The target is 8-oxo-dGTP diphosphatase from a Candidatus Bathyarchaeota archaeon.

Target sequence: MPSTVPIPMITVAGGIIQKDDKILIAQRHRDDTHGLKWEFPGGTLKPDECGEDGVVREIMEELGIVVDVVCYYGSYTEPPLRILYYLLRYVSGEIRLTEHEQANWITKDELLDYDLLSGDLIIAQNLLSHPKNPLSR

Starting nanobody, numbered sequentially along its chain: EVQLVESGGGLVQPGGSLRLSCAASGGINIIYLMGWFRQAPGKEREFVAAIESKVGSTAYADSVKGRFTISADNSKNTAYLQMNSLKPEDTAVYYCAKLIKSGSADWGQGTLVTVSS

Modelled complex:
């Protein structure tokens, strides 16, 4: 069997946070890189941290809310970055913004009305086109 | 606007060393996730090294592992690439980049490194 040498990666995890029929998107701080663009919230995993733990931790740090992991949604790679996306369920807490300008609960049909980061746009388009995703009804 | 300015390139003999700098301005926390890439004439731009300094992760291309070290100094808003044991195949224009999830990047203008006798 052929083998490939893995490309070295820094792993990022993003969360598609669901509350009823809505998902949470967050606007980057105006002074951040690509300020004011919108994203699925998340961040870089710590060394040896799994994606599920990392995304839950980042959501608490950035937004102050408790979420459960529903399932792995998908990933893509742009070396040196590997980005993992998880479907998450809102559990509790009031949103407290620590790094973002604002955050909105939206229906998935509203996703393309927002100026998303280019990679998050890819995920948004997949959410809209896949009949099996949890937001399809 | 985020601006990235590379410096430190030059002509060096094989086996020598250079230290590249990437000074960032026009934003906050720019250097938390930074990378170095290089492009030799007639070739595609290729990954060299990356650092996420908030959580302490690094990544290196196999061709430079053990010879190159990436670092960041958040107080100076600057990322560095220490290049040791340089070889002629390291000759390229080196670019620093601010990396964003999903592969979007802000790029510097580049600094030329020539490794030649």
């Amino acid at each position: 069997m052929p083998s490939t040498v893995p490309i070295p990666m820094i792993t990022v995890a993003g969360g598609i946070i669901q509350k009823d029929d809505k998902i949470l998107i967050a606007q980057r701080h105006r002074d951040d890189t690509h300020g004011l663009k919108w994203e699925f919230p998340g961040g870089t995993l710590k060394p040896d941290e799994c994606g599920e733990d990392g995304v839950v931790r980042e959501i608490m740090e950035e937004l102050g809310i408790v979420v459960d992991v529903v399932c792995y949604y998908g990933s893509y790679t742009e070396p040196p970055l590997r980005i993992l996306y998880y479907l998450l369920r809102y559990v509790s807490g009031e949103i407290r913004l620590t790094e973002h300008e604002q955050a909105n609960w939206i229906t998935k049909d509203e996703l393309l009305d927002y100026d998303l980061l280019s990679g998050d746009l890819i995920i948004a388009q997949n959410l809209l086109s896949h009949p099996k995703n949890p937001l399809s009804r | 606007e985020v601006q990235l300015v590379e410096s430190g390139g030059g002509l060096v003999q094989p086996g020598g060393s250079l230290r590249l700098s990437c000074a960032a301005s026009g934003g906050i926390n720019i250097i938390y996730l930074m990378g170095w890439f290089r492009q030799a004439p007639g070739k595609e731009r290729e990954f060299v090294a990356a650092i996420e300094s908030k959580v302490g992760s690094t990544a290196y291309a196999d061709s430079v592992k053990g010879r190159f070290t990436i670092s960041a100094d958040n107080s100076k808003n600057t990322a560095y690439l220490q290049m040791n044991s340089l070889k002629p195949e390291d000759t390229a224009v080196y670019y620093c980049a601010k990396l964003i999830k999903s592969g979007s990047a802000d790029w510097g203008q580049g600094t030329l490194v020539t490794v030649s006798s």

Every structure and binding outcome here is computed, and none has been measured.

## Mutant 1

Is the nanobody with Gly27 to Asn and Ala50 to Leu predicted to bind more strongly than the starting design, the first incumbent? No, far more weakly. In CDR1, Gly27 grazes target Asp31, and in CDR2, Ala50 rests against target Pro80. The mutant has no reliable pose. Leucine may crowd the proline, but either edit could be responsible.

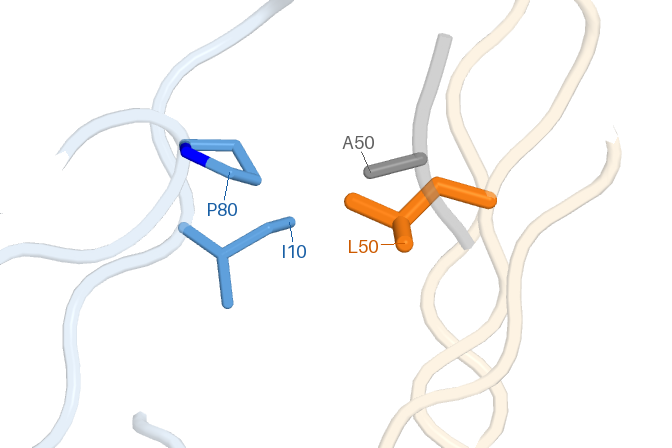
Ala50 to Leu beside target Ile10 and Pro80, with the old side chain gray, the new one orange and target residues blue. These views use one predicted model apiece and draw its polar contacts as dashes; the text counts only contacts that most of the models share.

## Mutant 2

Do Leu99 to Ala and Ser102 to Asn, both in CDR3, improve the modelled fit? No, predicted binding worsens greatly. Leu99 lies against target Pro80, and the backbone of Ser102 hydrogen-bonds to target Tyr76. No dependable complex emerges. Alanine offers the proline less nonpolar surface, though its effect cannot be separated from the asparagine's.

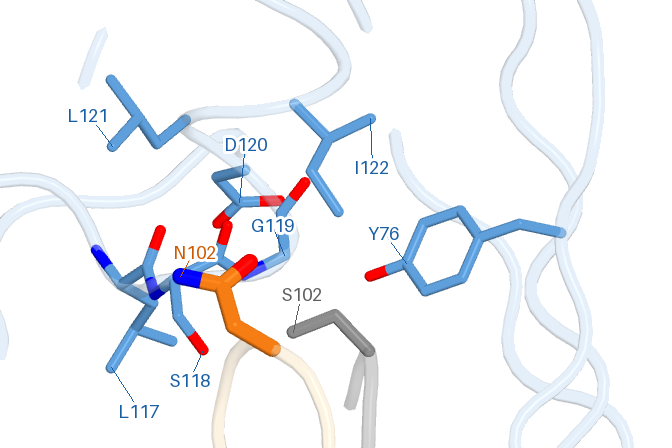
Ser102 to Asn, laid onto the incumbent's pose, near target Tyr76 and Leu117 through Ile122.

## Mutant 3

Would Ile100 to Thr be a gain or a loss for predicted binding? A gain. This CDR3 residue keeps its contacts with target Thr33 and His34 and adds Arg28 and Leu117. Binder Lys98 gains a salt bridge to target Asp32, and the backbone of binder Ala105 bonds to His34, although binder Lys101 loses its bridge to target Asp120. A smaller, more polar side chain may let CDR3 settle against this largely polar patch. The mutant becomes the incumbent.

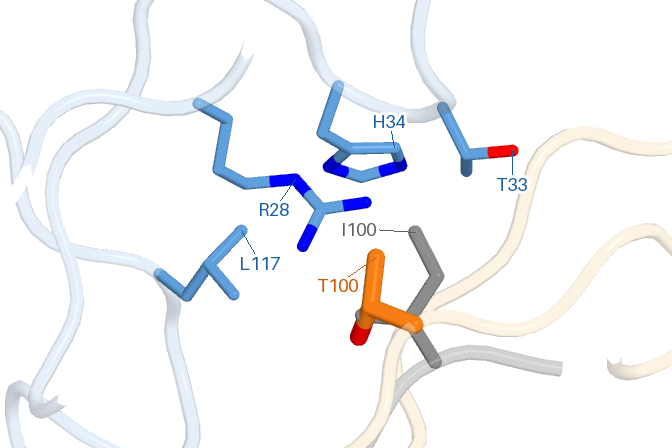
Ile100 to Thr among target Arg28, Thr33, His34 and Leu117.

## Mutant 4

Is the Glu52 to His mutant expected to bind more strongly than the incumbent? No, far more weakly. In CDR2, glutamate touches target Ile10 and Thr44, while histidine keeps only Thr44. The rigid ring may fit poorly, or the negative charge may matter.

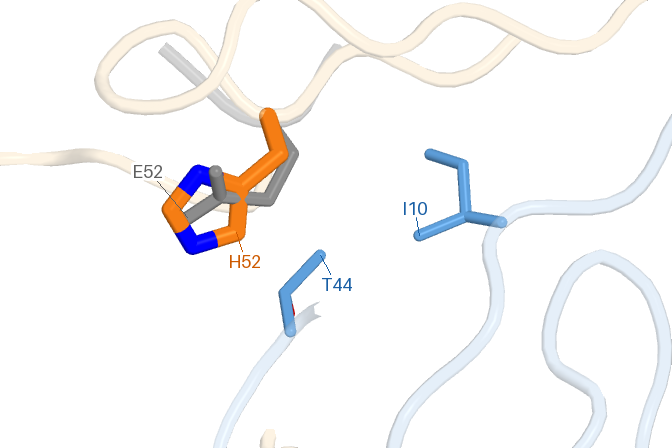
Glu52 to His beside target Ile10 and Thr44.

## Mutant 5

Do Leu33 to Gly and Ala50 to Phe improve complementarity? No, predicted binding falls sharply. Leu33 of CDR1 makes hydrophobic contact with target Ile10 and Leu81, next to where Ala50 meets target Pro80. The mutant cannot be placed with confidence. Glycine probably leaves a gap and phenylalanine may be too bulky, but neither is tested alone.

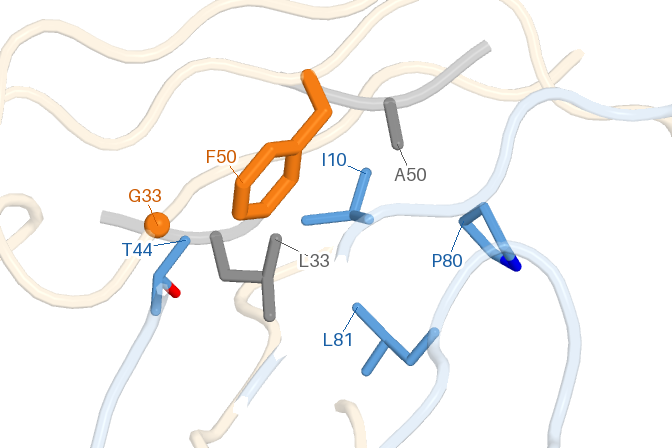
Ala50 to Phe and Leu33 to Gly with target Ile10, Thr44, Pro80 and Leu81.

## Mutant 6

Would Ala59 to Trp with Ser102 to Leu be a gain or a loss? A large predicted loss. Ala59 of CDR2 sits against target Pro8, while Ser102 meets target Tyr76 and Leu117. Both edits add bulk, so crowding is plausible, but there is no trustworthy pose to show it.

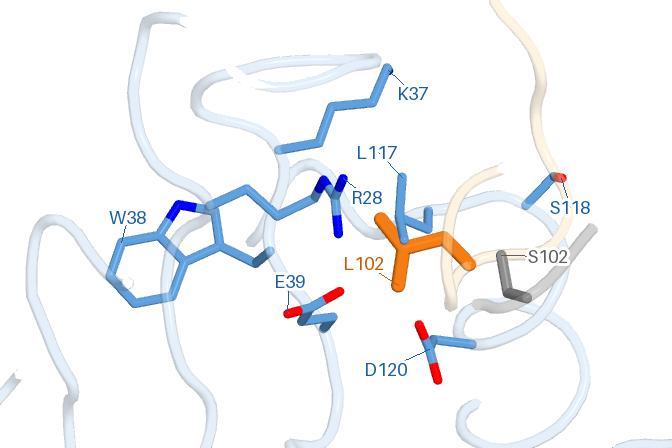
Ser102 to Leu, laid onto the incumbent's pose, near target Glu39, Leu117, Ser118 and Asp120.

## Mutant 7

Is the Val55 to Leu mutant a stronger binder in the prediction? No, it is about equivalent, and the incumbent stays. Valine in CDR2 touches target Thr44 and Lys46, and leucine retains only Lys46. The site seems to tolerate a longer nonpolar side chain without rewarding it.

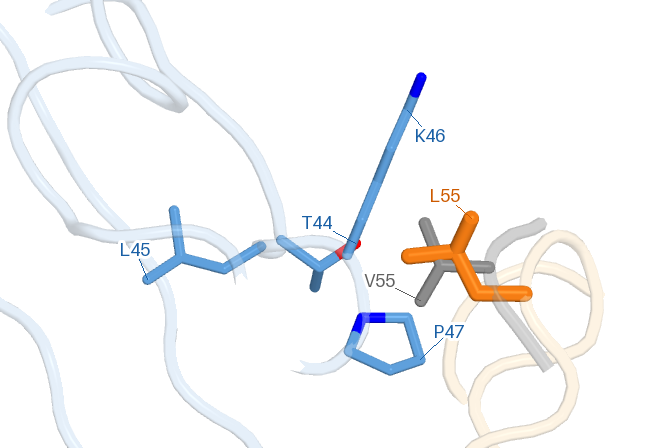
Val55 to Leu along target Thr44, Leu45, Lys46 and Pro47.

## Mutant 8

Does Lys54 to Tyr improve the match to the target? No, computed binding is far worse. In the incumbent, this CDR2 lysine forms salt bridges with target Glu58 and Glu61. Tyrosine has no positive charge to offer them, which probably explains why no convincing pose is found.

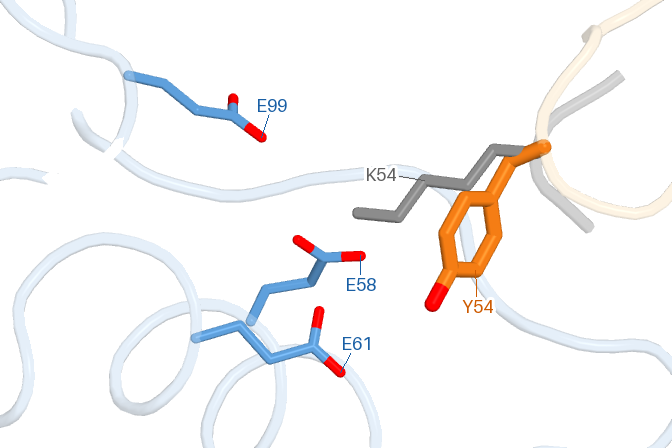
Lys54 to Tyr, laid onto the incumbent's pose, near target Glu58, Glu61 and Glu99.

## Mutant 9

Would Ile28 to Gln with Ala50 to Pro help or hurt? It hurts predicted binding greatly. Ile28 of CDR1 contacts target His29 and shares a backbone hydrogen bond with Asp31, which glutamine merely brushes. Pro50 reaches target Pro8 and Ile10 as well as Pro80, but the pose shifts. Binder Lys98 loses its bridge to target Asp32, and binder Lys101 approaches the like-charged target Arg28. Local gains may not repay disruption elsewhere.

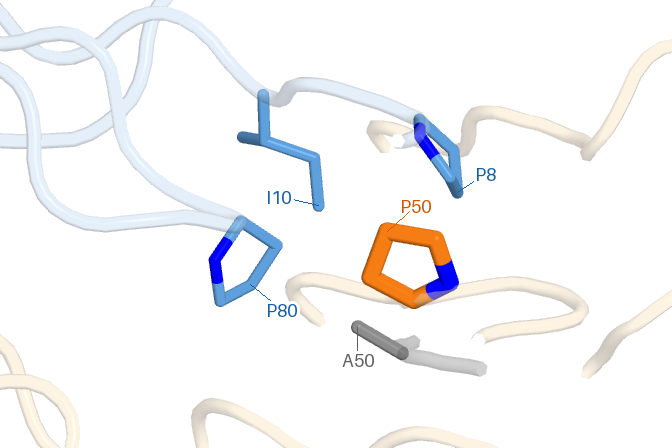
Ala50 to Pro with target Pro8, Ile10 and Pro80.

## Mutant 10

Is the mutant with Lys54 to Asn and Ser104 to His predicted to beat the incumbent? No, it is far weaker and has no reliable pose. Ser104 of CDR3 only skims target His34, Leu117 and Ser118. Losing the lysine's charge beside target Glu58 and Glu61 could be enough to explain the result, so the histidine's effect remains unknown.

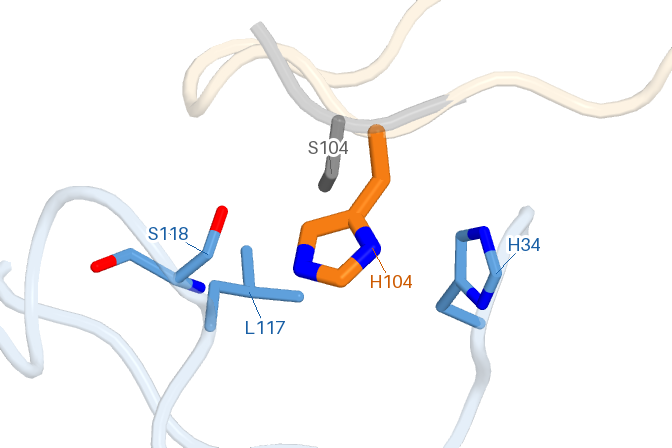
Ser104 to His near target His34, Leu117 and Ser118.

## Mutant 11

Do Lys101 to His and Ser104 to Asp improve complementarity? Yes, predicted binding improves. In CDR3, His101 keeps the lysine's contact with target Val12, replaces its salt bridge to Glu39 with a hydrogen bond, and loses its bond to the Gly42 backbone. Asp104 nestles against target His34 and Leu117 and hydrogen-bonds to the side chain and backbone of Ser118. The carboxylate seems to secure a loose contact, though the edits share the credit. Both pass into the new incumbent.

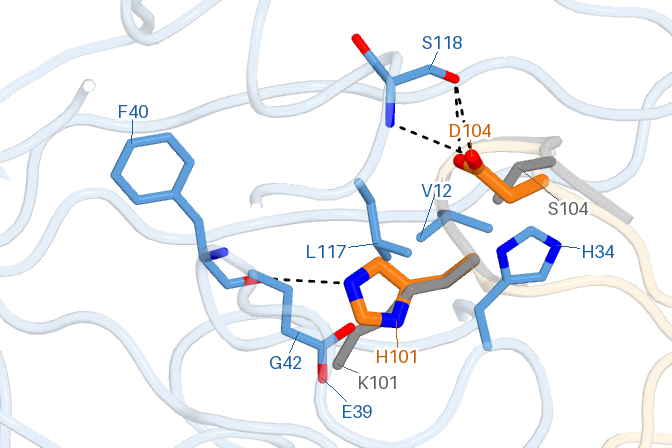
Lys101 to His and Ser104 to Asp with target Val12, His34, Glu39, Gly42, Leu117 and Ser118.

## Mutant 12

Would Glu52 to Asp with Ser57 to Val be a gain or a loss? A predicted gain. The shorter Asp52 gives up target Ile10 but forms a hydrogen bond to Thr44. Also in CDR2, Val57 presses against target Ile10 and Pro47, where serine only grazed Ile10. The pair appears to match polar with polar and nonpolar with nonpolar, and both edits are carried forward.

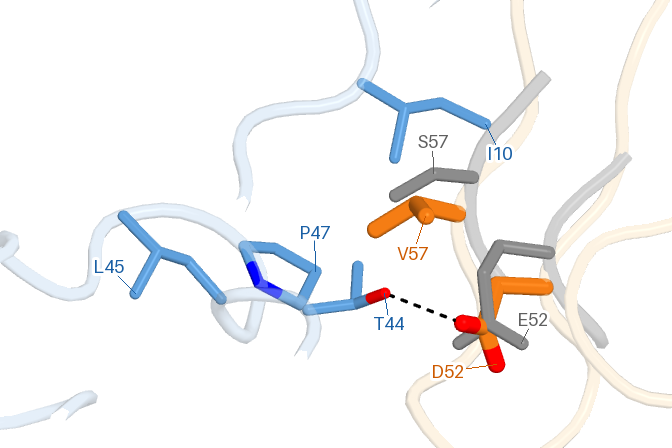
Ser57 to Val and Glu52 to Asp with target Ile10, Thr44, Leu45 and Pro47.

## Mutant 13

Is the mutant with Asp52 to Asn and Thr100 to Glu expected to be stronger? No, far weaker. Asn52 preserves the bond to target Thr44. Glu100 bridges to target Arg28 and bonds to Thr33, but loses threonine's fit against His34 and Leu117 and lies near the negative Asp32. Binder Lys54 also loses target Glu58. Repulsion at position 100 or the missing charge at 52 could outweigh the new salt bridge.

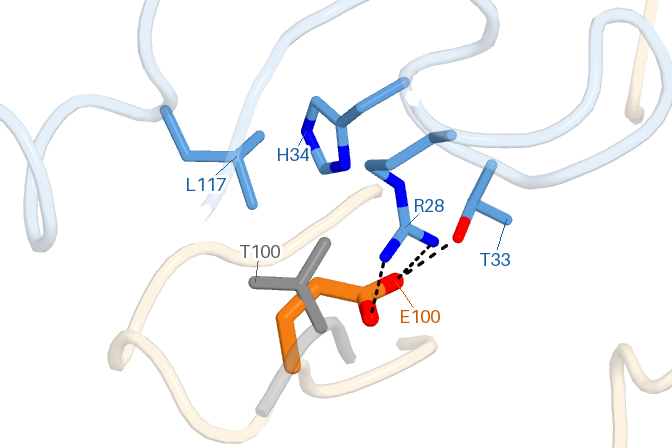
Thr100 to Glu among target Arg28, Thr33, His34 and Leu117.

## Mutant 14

Do Leu33 to Tyr and Thr100 to Val improve the fit? No, modelled binding worsens greatly. Tyr33 hydrogen-bonds to target Thr44 but abandons Ile10 and Leu81. Val100 keeps threonine's neighbours without its hydroxyl, and binder Ser102 loses its bond to target Tyr76. The lost hydrophobic contact at position 33 is a plausible cause, though valine may contribute.

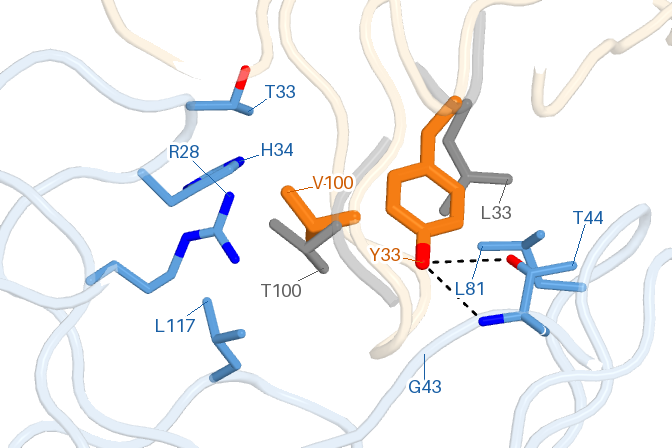
Thr100 to Val and Leu33 to Tyr with target Arg28, Thr33, His34, Thr44, Leu81 and Leu117.

## Mutant 15

Would Val55 to Ser with Asp104 to Gln help or hurt? The prediction is a loss. Ser55 only brushes target Thr44 and Lys46, which valine meets closely. Gln104 keeps the bonds to target Ser118 and adds one to His34, but binder Asp52 and Ser102 lose their bonds to target Thr44 and Tyr76. CDR2 may be loosening, although either edit could be the cause.

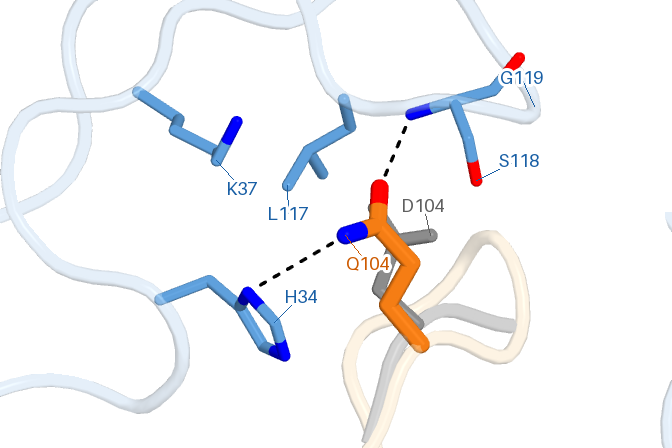
Asp104 to Gln near target His34, Leu117 and Ser118.

## Mutant 16

Is the mutant with Ile28 to Thr and Val55 to Ser predicted to bind more strongly? No, more weakly. Position 28 trades target His29 for Asp31, and Ser55 again makes only faint contact around target Thr44. Both mutants with this serine fall behind while leucine holds level, suggesting that position 55 needs nonpolar bulk, though serine is never tested alone.

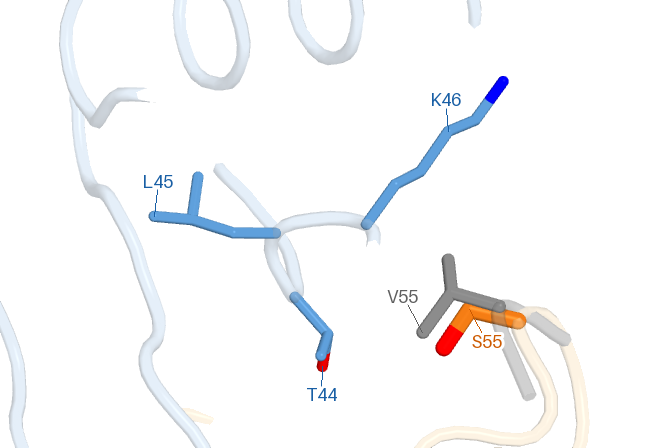
Val55 to Ser beside target Thr44, Leu45 and Lys46.

## Mutant 17

Do Ser102 to Val and Asp106 to Trp improve complementarity? No, predicted binding is about unchanged. Val102 loses the backbone bond to target Tyr76, keeps Leu117 and adds Gly119. In CDR3, Trp106 adds target His34 to the aspartate's contact with Thr33, while binder Thr100 loses Thr33. Gains and losses may cancel, and the Tyr76 bond looks dispensable here. The incumbent stays.

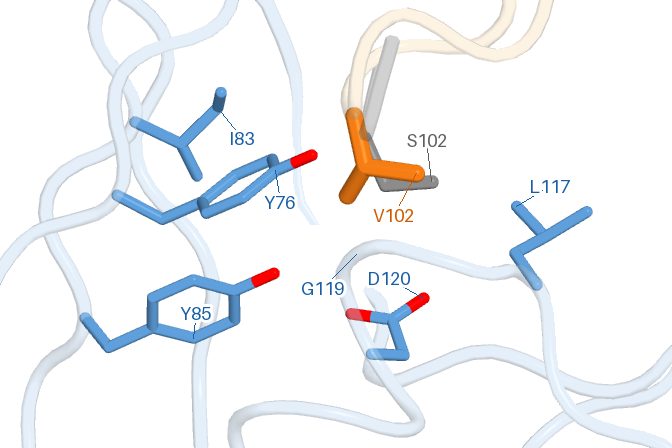
Ser102 to Val near target Tyr76, Leu117 and Gly119.

## What the predictions favor

The best design is mutant 12, which carries Glu52 to Asp, Ser57 to Val, Ile100 to Thr, Lys101 to His and Ser104 to Asp. It has a confidently modelled interface and is predicted to bind far better than the start.

Final sequence: EVQLVESGGGLVQPGGSLRLSCAASGGINIIYLMGWFRQAPGKEREFVAAIDSKVGVTAYADSVKGRFTISADNSKNTAYLQMNSLKPEDTAVYYCAKLTHSGDADWGQGTLVTVSS

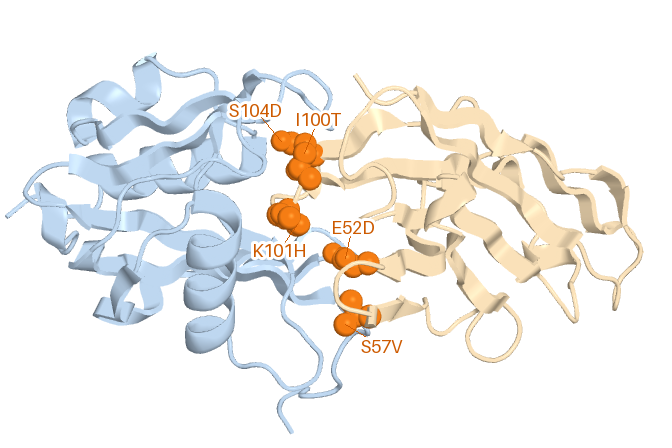
The whole final complex, with the target pale blue, the binder pale orange and side chains that differ from the start as orange spheres.

The clearest preferences, each backed by a single edit, are threonine over isoleucine at binder position 100, beside target Arg28, Thr33 and His34, and lysine at 54, facing target Glu58 and Glu61.

Paired edits suggest the rest. The predictions favor covering target Ile10, Pro47, Pro80 and Leu81 with modest nonpolar side chains: binder Leu33, Ala50, Val57 and Leu99. Position 55 takes valine or leucine beside target Lys46. Short acids at 52 and 104 hydrogen-bond to target Thr44 and Ser118, and His101 ends up against target Val12 and Gly43.

The predictions discourage neutralizing position 54, placing histidine at 52, enlarging Ala50, replacing Leu33, putting serine at 55 or bringing an acid at 100 close to target Asp32. A new hydrogen bond or salt bridge is no assurance of a predicted gain when existing contacts are lost along the way.